# A nanobody against a C_GCAxxG_C_C family protein from Ruminococcus

The target is a C_GCAxxG_C_C family protein from Ruminococcus, or possibly one domain of it. The site is mostly helical and mixes hydrophobic side chains with polar and charged ones. The binder is a 113-residue nanobody. Every structure and every change in binding here is predicted, not measured.

Target sequence: MKENAIKAAEYHKSGLSCSASVLSAFRNEISLDEKQAVLTAMPMAGGRMTKCGAVLAAEYVIRNKYPDDIAEKKVNDFEKKFISMNKSVICRELKGTGTGKVLRSCRGCVMDSAEILSEIIQDNNV

Starting nanobody: QVQLVESGGGLVQPGRSLRLSCAASGYPLSLYLVAWYRQAPGKQRELVASINILGNTYYADSVKGRFTISRDNGKNTVYLQMNSLKPEDTAVYYCNVKVFDYWGQGTQVTVSS

This is the structural model for those sequences.
Amino acid sequence: MKENAIKAAEYHKSGLSCSASVLSAFRNEISLDEKQAVLTAMPMAGGRMTKCGAVLAAEYVIRNKYPDDIAEKKVNDFEKKFISMNKSVICRELKGTGTGKVLRSCRGCVMDSAEILSEIIQDNNV
Amino acid sequence: QVQLVESGGGLVQPGRSLRLSCAASGYPLSLYLVAWYRQAPGKQRELVASINILGNTYYADSVKGRFTISRDNGKNTVYLQMNSLKPEDTAVYYCNVKVFDYWGQGTQVTVSS
């Protein structure tokens, strides 16, 4: 497990939301301080969006780290990997709302998102 | 509860300029990628320009050299400066906060000879 995936999981264990946990762990990649990361992540959390908050935070990092065309390719790769692991990027589907079948825990989504994001950042074309 | 309000549209002659504004309430736009889209009648909405939190910009080929996107963090506003307007720029222009898929209500730009 990558260092930032460990940090994201620890942030989540300490009480941060799924989106804030991922964004706080990667905040230095896009020059955010801790307060900015938490503020930015707030509207991504708590079922405010259709997509999982951890996924939204990872995509936010990609879109603000890379130029537009490269960023959208990397977002697509991120989502493909996450879906291959967890079958969905949709919060209610992952939680099993309505079906009763949890696809991935909230902490698991944080860990998976952070791990995939770490791989994408380390796999830069320089 | 992010609210986006576009303004600055109007009827202008070809060759003239307009500046569109996208103002937000609820969250600082400086923390989000903001994009301008446009939609002409009977056509699909197309990306025109974007600016990310680091200041990196993107422009569609059809507007490069004529349009400039910018950000004023003090006014929590993103602008689209549109120079050398052509009839084919006629559309409703929308601003969008990319990560949340938040949209404004749009502002009409009409370029008519």

Numbering runs sequentially along each chain, without an antibody scheme. Each design makes swaps in the baseline, the best binder so far.

## CDR2 and the surface around Asn64

The first design is I53S+Y58L. The binder's Ile53 sits against the target's Ile30, Leu32, Tyr60 and Asn64, with a backbone hydrogen bond to Asn64, while Tyr58 rests on the target's Asp68. The pair is predicted to bind much more loosely. No reliable bound structure emerges. Serine may leave a hydrophobic patch uncovered, but the two swaps cannot be separated.

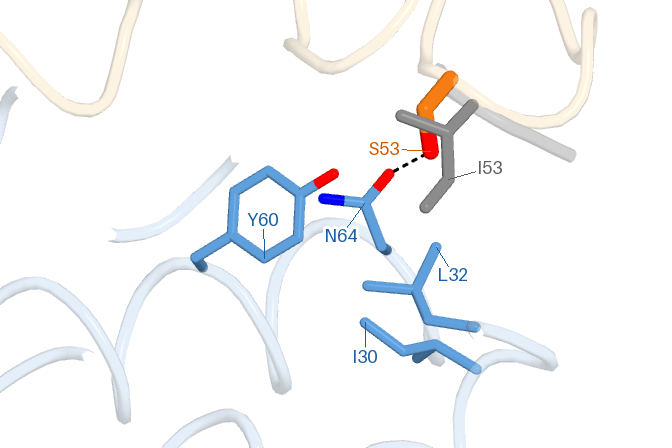
I53S beside the target's Ile30, Leu32, Tyr60 and Asn64, with the old side chain gray, the new one orange and target residues blue. The close-ups each come from a single predicted structure, whose polar contacts are dashed; the text counts only contacts that most of the models share.

N52D changes a CDR2 asparagine that lies against the target's Asn64. It likely makes a far looser binder than the baseline. The complex cannot be modelled with confidence. Aspartate keeps the shape but adds a charge and loses a hydrogen-bond donor, and either could matter here.

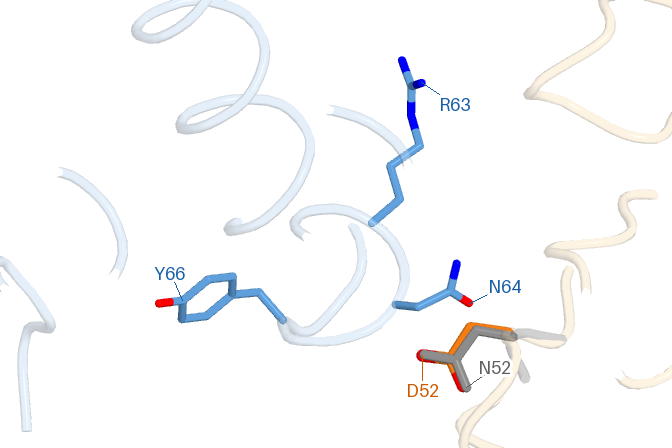
N52D, laid onto the earlier design's pose, with the target's Arg63, Asn64 and Tyr66.

## CDR1 and CDR3 along Gln36 to Pro43

L31V+F100W alters two loops. In CDR1, Leu31 contacts the target's Gln36 and Leu39 and makes a backbone hydrogen bond to Tyr60. In CDR3, Phe100 meets the target's Pro43 and Met49. Grafting both swaps onto the baseline greatly loosens its predicted grip. The binder's placement becomes uncertain: valine may be too short, tryptophan too large, or both.

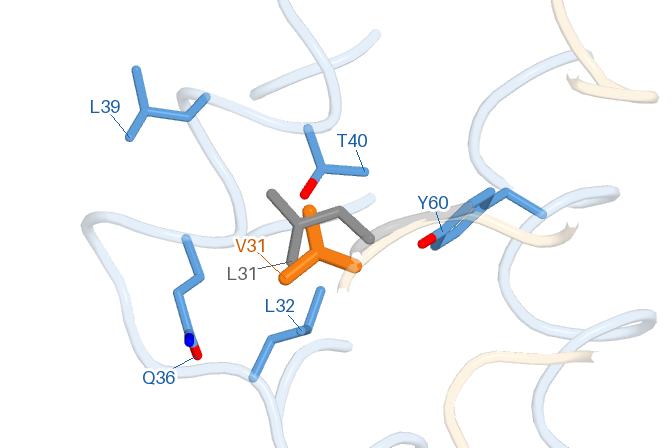
L31V with the target's Leu32, Gln36, Leu39, Thr40 and Tyr60.

F100L changes only that phenylalanine over Pro43 and Met49. With this swap, the binder is expected to bind more strongly, and it becomes the baseline. Leu100 keeps Pro43 but gives up Met49. Leucine may fit the space more comfortably than a ring, though the contacts alone don't explain the gain.

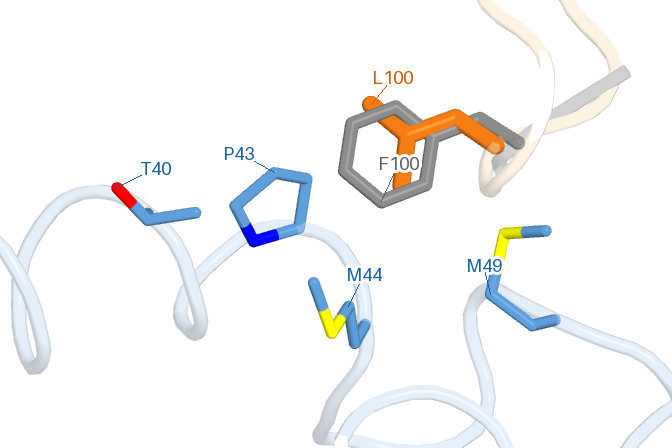
F100L with the target's Thr40, Pro43, Met44 and Met49.

L100V+Y102Q changes the new leucine on Pro43 and a CDR3 tyrosine that only grazes the target's Pro43 and Arg48. Predicted binding is much looser. Val100 still meets Pro43, Gln102 finds no lasting partner, and the binder's Leu54 settles against the target's Ile30. This design alone cannot tell us which swap is costly.

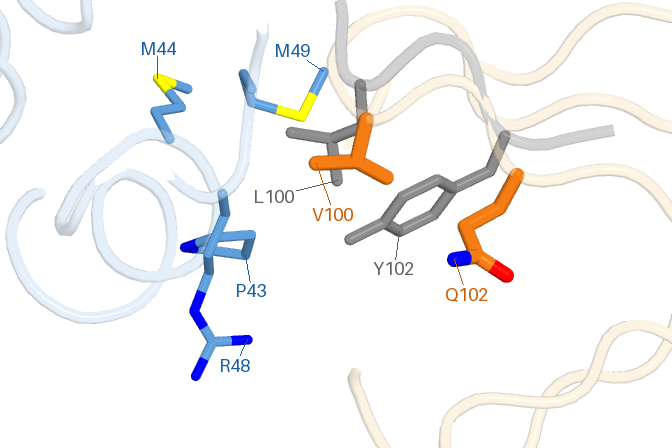
L100V+Y102Q with the target's Pro43, Met44, Arg48 and Met49.

## CDR3 opposite Arg63

K98E reverses a CDR3 charge. Lys98 forms a salt bridge with the target's Glu72 but also lies against the like-charged Arg63. The swap likely makes the binder neither tighter nor looser, so the baseline stays. Glu98 pairs with Arg63, while the binder's Val99 gains the target's Glu59 and loses Met44. Trading one salt bridge for another may simply break even.

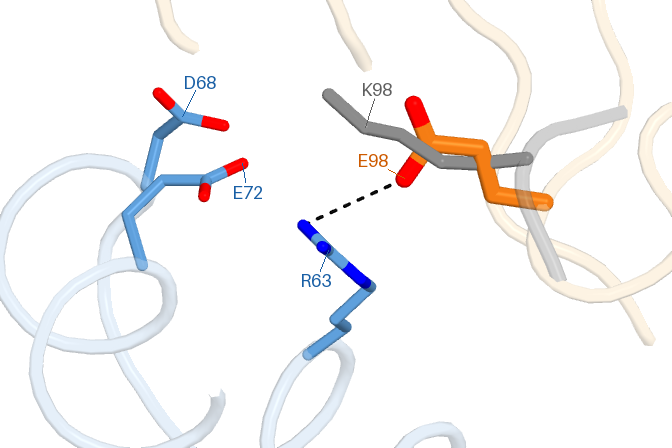
K98E with the target's Arg63, Asp68 and Glu72.

K98N puts a neutral amide in place of the same lysine by Arg63 and Glu72. Grafting it on leaves the modelled grip about unchanged, and lysine stays. Asn98 hydrogen-bonds to Arg63, and Val99 again picks up Glu59. Positive, negative and neutral side chains all fare alike, suggesting that charge here contributes little overall.

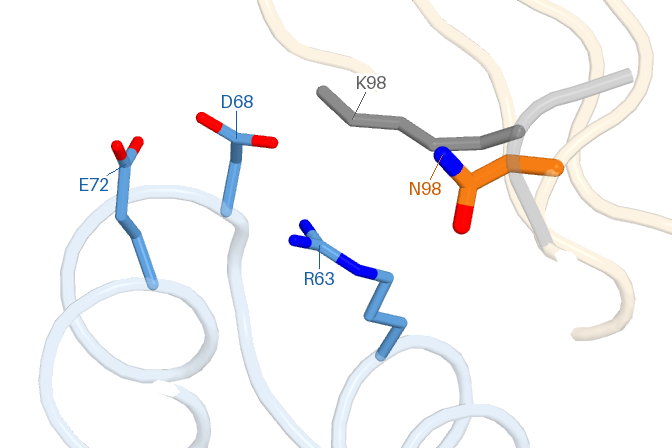
K98N with the target's Arg63, Asp68 and Glu72.

## Loop contacts at Pro43, Arg63 and Leu39

L100Y replaces the binder's leucine on Pro43 with an aromatic. Edited this way, the binder is expected to bind far less strongly. It has no dependable docked structure. Since leucine also outperforms phenylalanine, a ring may be an awkward fit, and the hydroxyl may worsen it.

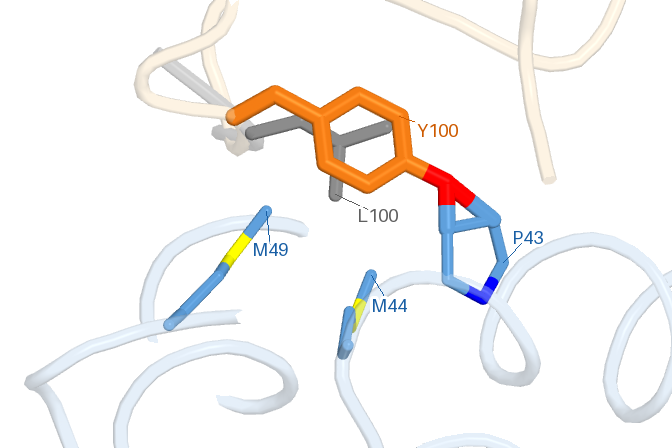
L100Y with the target's Pro43, Met44 and Met49.

L33Y changes a CDR1 leucine lying against the target's Arg63. The result is much looser predicted binding. The model cannot settle on a binding mode. Tyrosine can stack with arginine, but there may be too little room for it here.

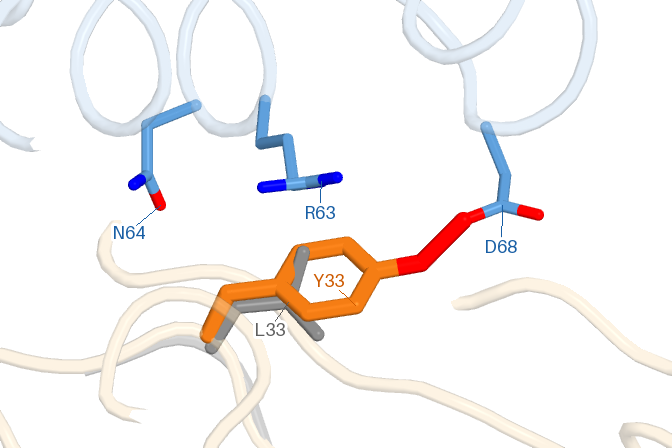
L33Y with the target's Arg63, Asn64 and Asp68.

L31P replaces the leucine that contacts the target's Gln36 and Leu39 and bonds through its backbone to Tyr60. It likely makes a far looser binder. Again the complex is unresolved. Proline has less reach and restricts the backbone, which could disturb both the packing and the hydrogen bond.

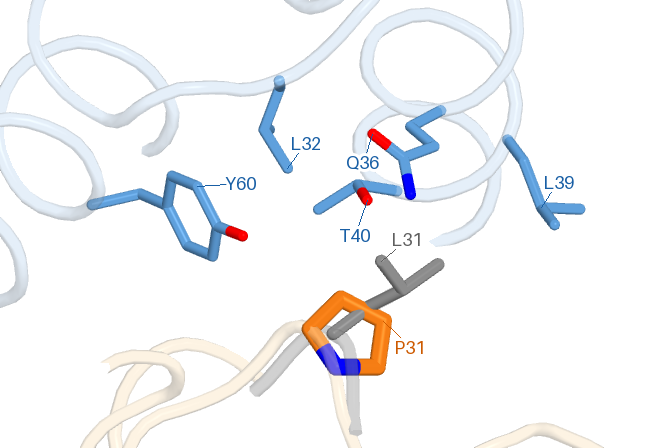
L31P, laid onto the earlier design's pose, with the target's Leu32, Gln36, Leu39, Thr40 and Tyr60.

## From Ile30 across Tyr60 to Pro43

L54F enlarges a CDR2 leucine that only brushes the target's Ile30 and Asn64. Grafting it onto the baseline sharply loosens the predicted grip. Phe54 presses against Ile30, but the binder's Asn52 loses its packing on Asn64. The ring may win its contact by nudging the loop out of place.

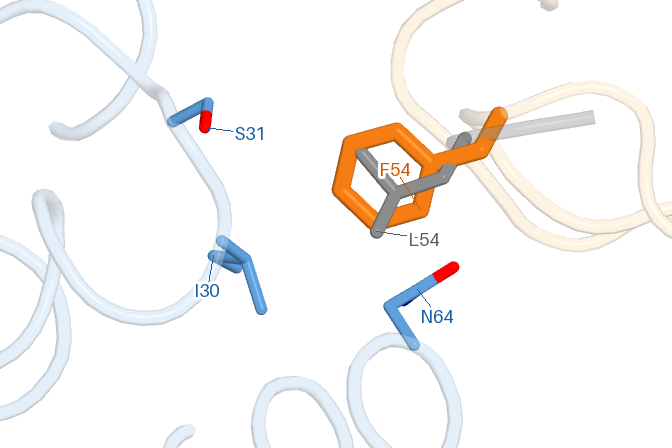
L54F with the target's Ile30, Ser31 and Asn64.

V99M lengthens a CDR3 valine nestled against the target's Met44, Leu56 and Tyr60. The edited binder is expected to bind less strongly. Met99 keeps Leu56 and Tyr60 and reaches Glu59 and Arg63, but loses Met44, and the binder's Lys98 no longer rests on Arg63. The longer chain seems to spill from a hydrophobic spot toward charged neighbours.

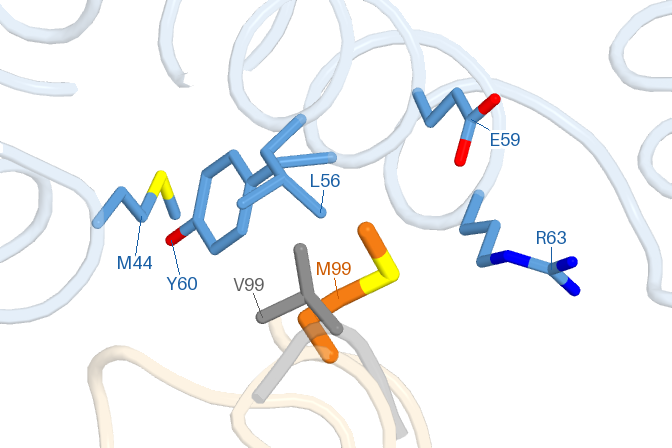
V99M with the target's Met44, Leu56, Glu59, Tyr60 and Arg63.

L31Y puts a ring where the binder's leucine meets Gln36 and Leu39 and bonds to Tyr60. Modelled binding is much looser. Tyr31 keeps Gln36 and the backbone hydrogen bond but trades Leu39 for Thr40. Together with the proline result, this suggests that leucine's fit against Leu39 matters.

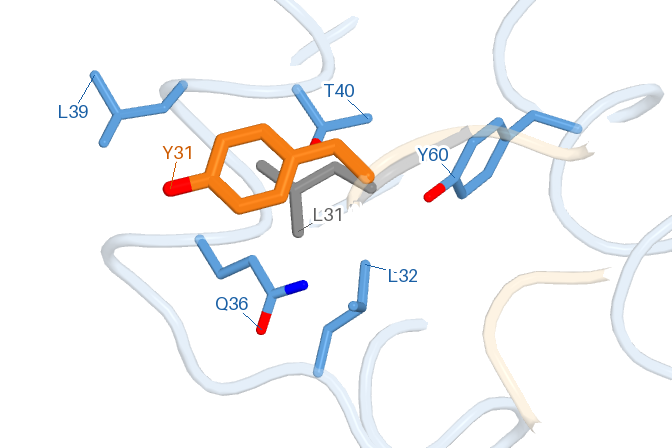
L31Y with the target's Leu32, Gln36, Leu39, Thr40 and Tyr60.

L100V, now on its own, shortens the binder's leucine on Pro43. It likely makes a far looser binder, so this swap could account for the earlier loss with Y102Q. Val100 still contacts Pro43, leaving no obvious explanation. Branching next to the backbone may suit this loop poorly.

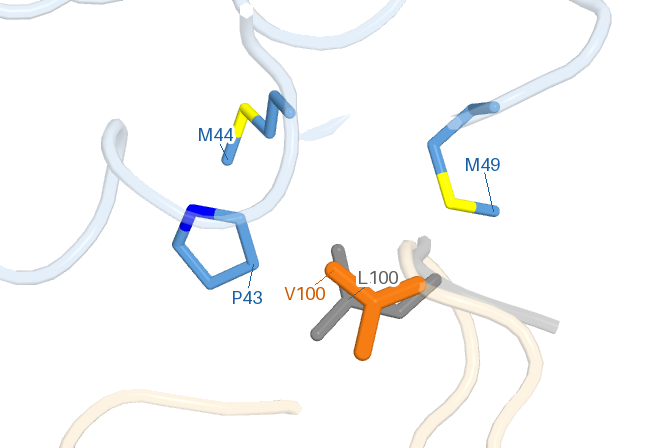
L100V with the target's Pro43, Met44 and Met49.

## The CDR1 and CDR2 edges

L54R puts a charge in place of the binder's leucine that skims Ile30 and Asn64. Grafting it on improves the predicted grip, and it joins F100L in the baseline. Arg54 lightly contacts the target's Glu29, Ile30, Asn64 and Lys65. Attraction to Glu29 might help, but no salt bridge appears and the cause is uncertain.

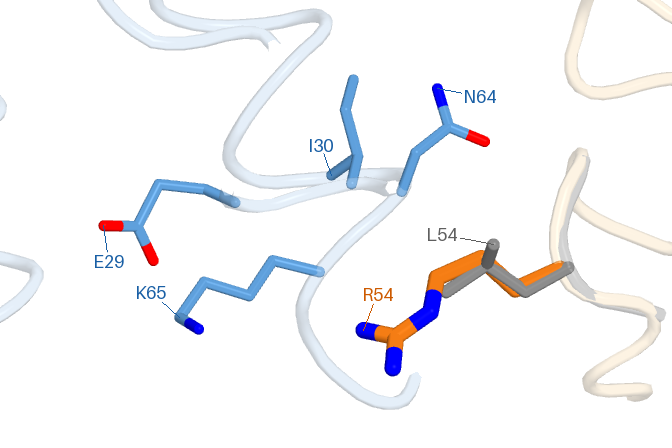
L54R with the target's Glu29, Ile30, Asn64 and Lys65.

Y27E+R54I changes CDR1's Tyr27, which rests on the target's Pro43, and the arginine loosely held by Glu29, Ile30, Asn64 and Lys65. With both swaps, the binder is expected to bind far less strongly. No trustworthy complex results. A charge near Pro43 or a stiffer branched residue in CDR2 could be responsible.

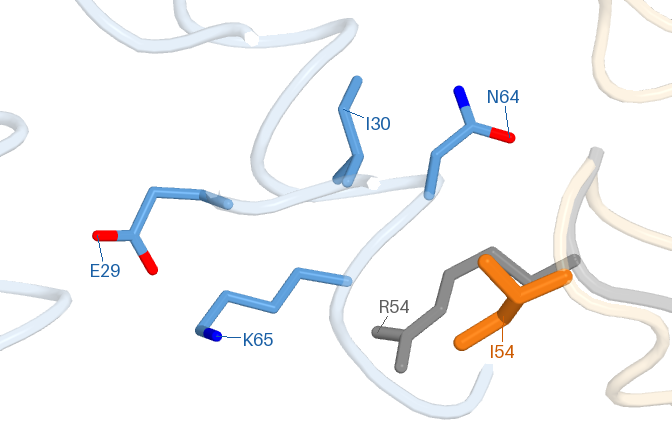
R54I with the target's Glu29, Ile30, Asn64 and Lys65.

Y27M+R54L changes the same tyrosine on Pro43 and the same arginine near Glu29. The pair is predicted to bind more tightly and becomes the baseline. Met27 makes no persistent contact, and the restored Leu54 brushes the target's Ile30, Ser31 and Asn64. Only Met27 separates this design from the earlier F100L baseline, which it also outranks, so methionine probably supplies the gain. The contacts don't show how.

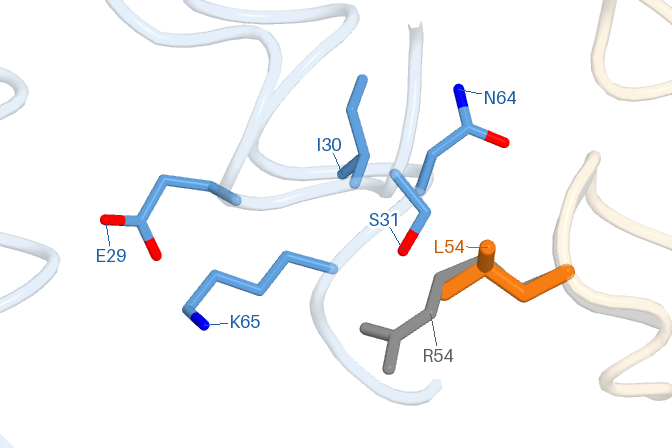
R54L with the target's Glu29, Ile30, Ser31, Asn64 and Lys65.

I53W enlarges the binder's isoleucine that sits among Ile30, Leu32, Tyr60 and Asn64 and bonds to Asn64 through its backbone. It likely makes a far looser binder. The model finds no convincing placement, plausibly because tryptophan overfills the space.

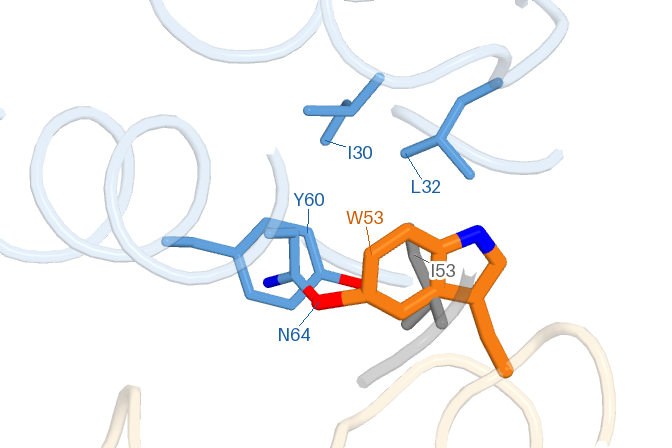
I53W with the target's Ile30, Leu32, Tyr60 and Asn64.

## What this target wants

The best design carries Y27M+F100L. It has a confidently modelled interface and is predicted to bind far more tightly than the starting nanobody.

Final nanobody: QVQLVESGGGLVQPGRSLRLSCAASGMPLSLYLVAWYRQAPGKQRELVASINILGNTYYADSVKGRFTISRDNGKNTVYLQMNSLKPEDTAVYYCNVKVLDYWGQGTQVTVSS

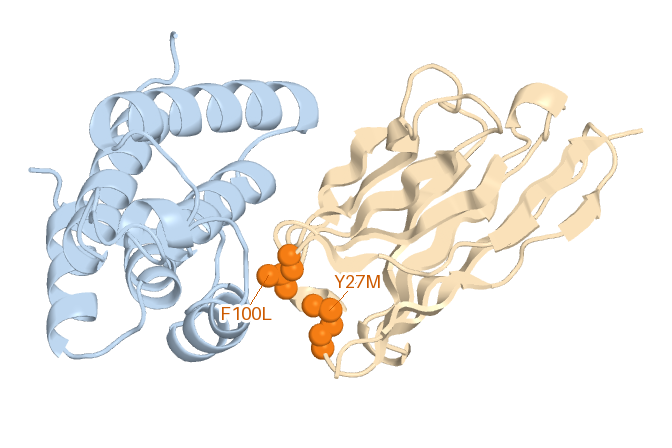
The whole final complex, with the target pale blue, the binder pale orange and side chains that differ from the start as orange spheres.

The predictions favor compact aliphatic side chains at the binder's main contacts: Leu31 on the target's Gln36 and Leu39, Leu33 on Arg63, Ile53 among Ile30, Leu32, Tyr60 and Asn64, Val99 on Leu56 and Tyr60, and Leu100 on Pro43. Hydrogen bonds from the binder's Tyr32 to the target's Thr40 backbone and from Asn52 to the Asn64 backbone support them, as does Tyr58 on Asp68, though Tyr32 and Tyr58 are never varied alone.

There is more freedom at the binder's position 98, where lysine, glutamate and asparagine fare alike. Position 54 accepts leucine or arginine, and position 27 appears to prefer methionine to tyrosine.

The predictions argue against aromatic rings at binder positions 31, 33, 53, 54 and 100, and against proline at 31, aspartate at 52, methionine at 99 and valine at 100. On this surface, they favor a close fit over added bulk.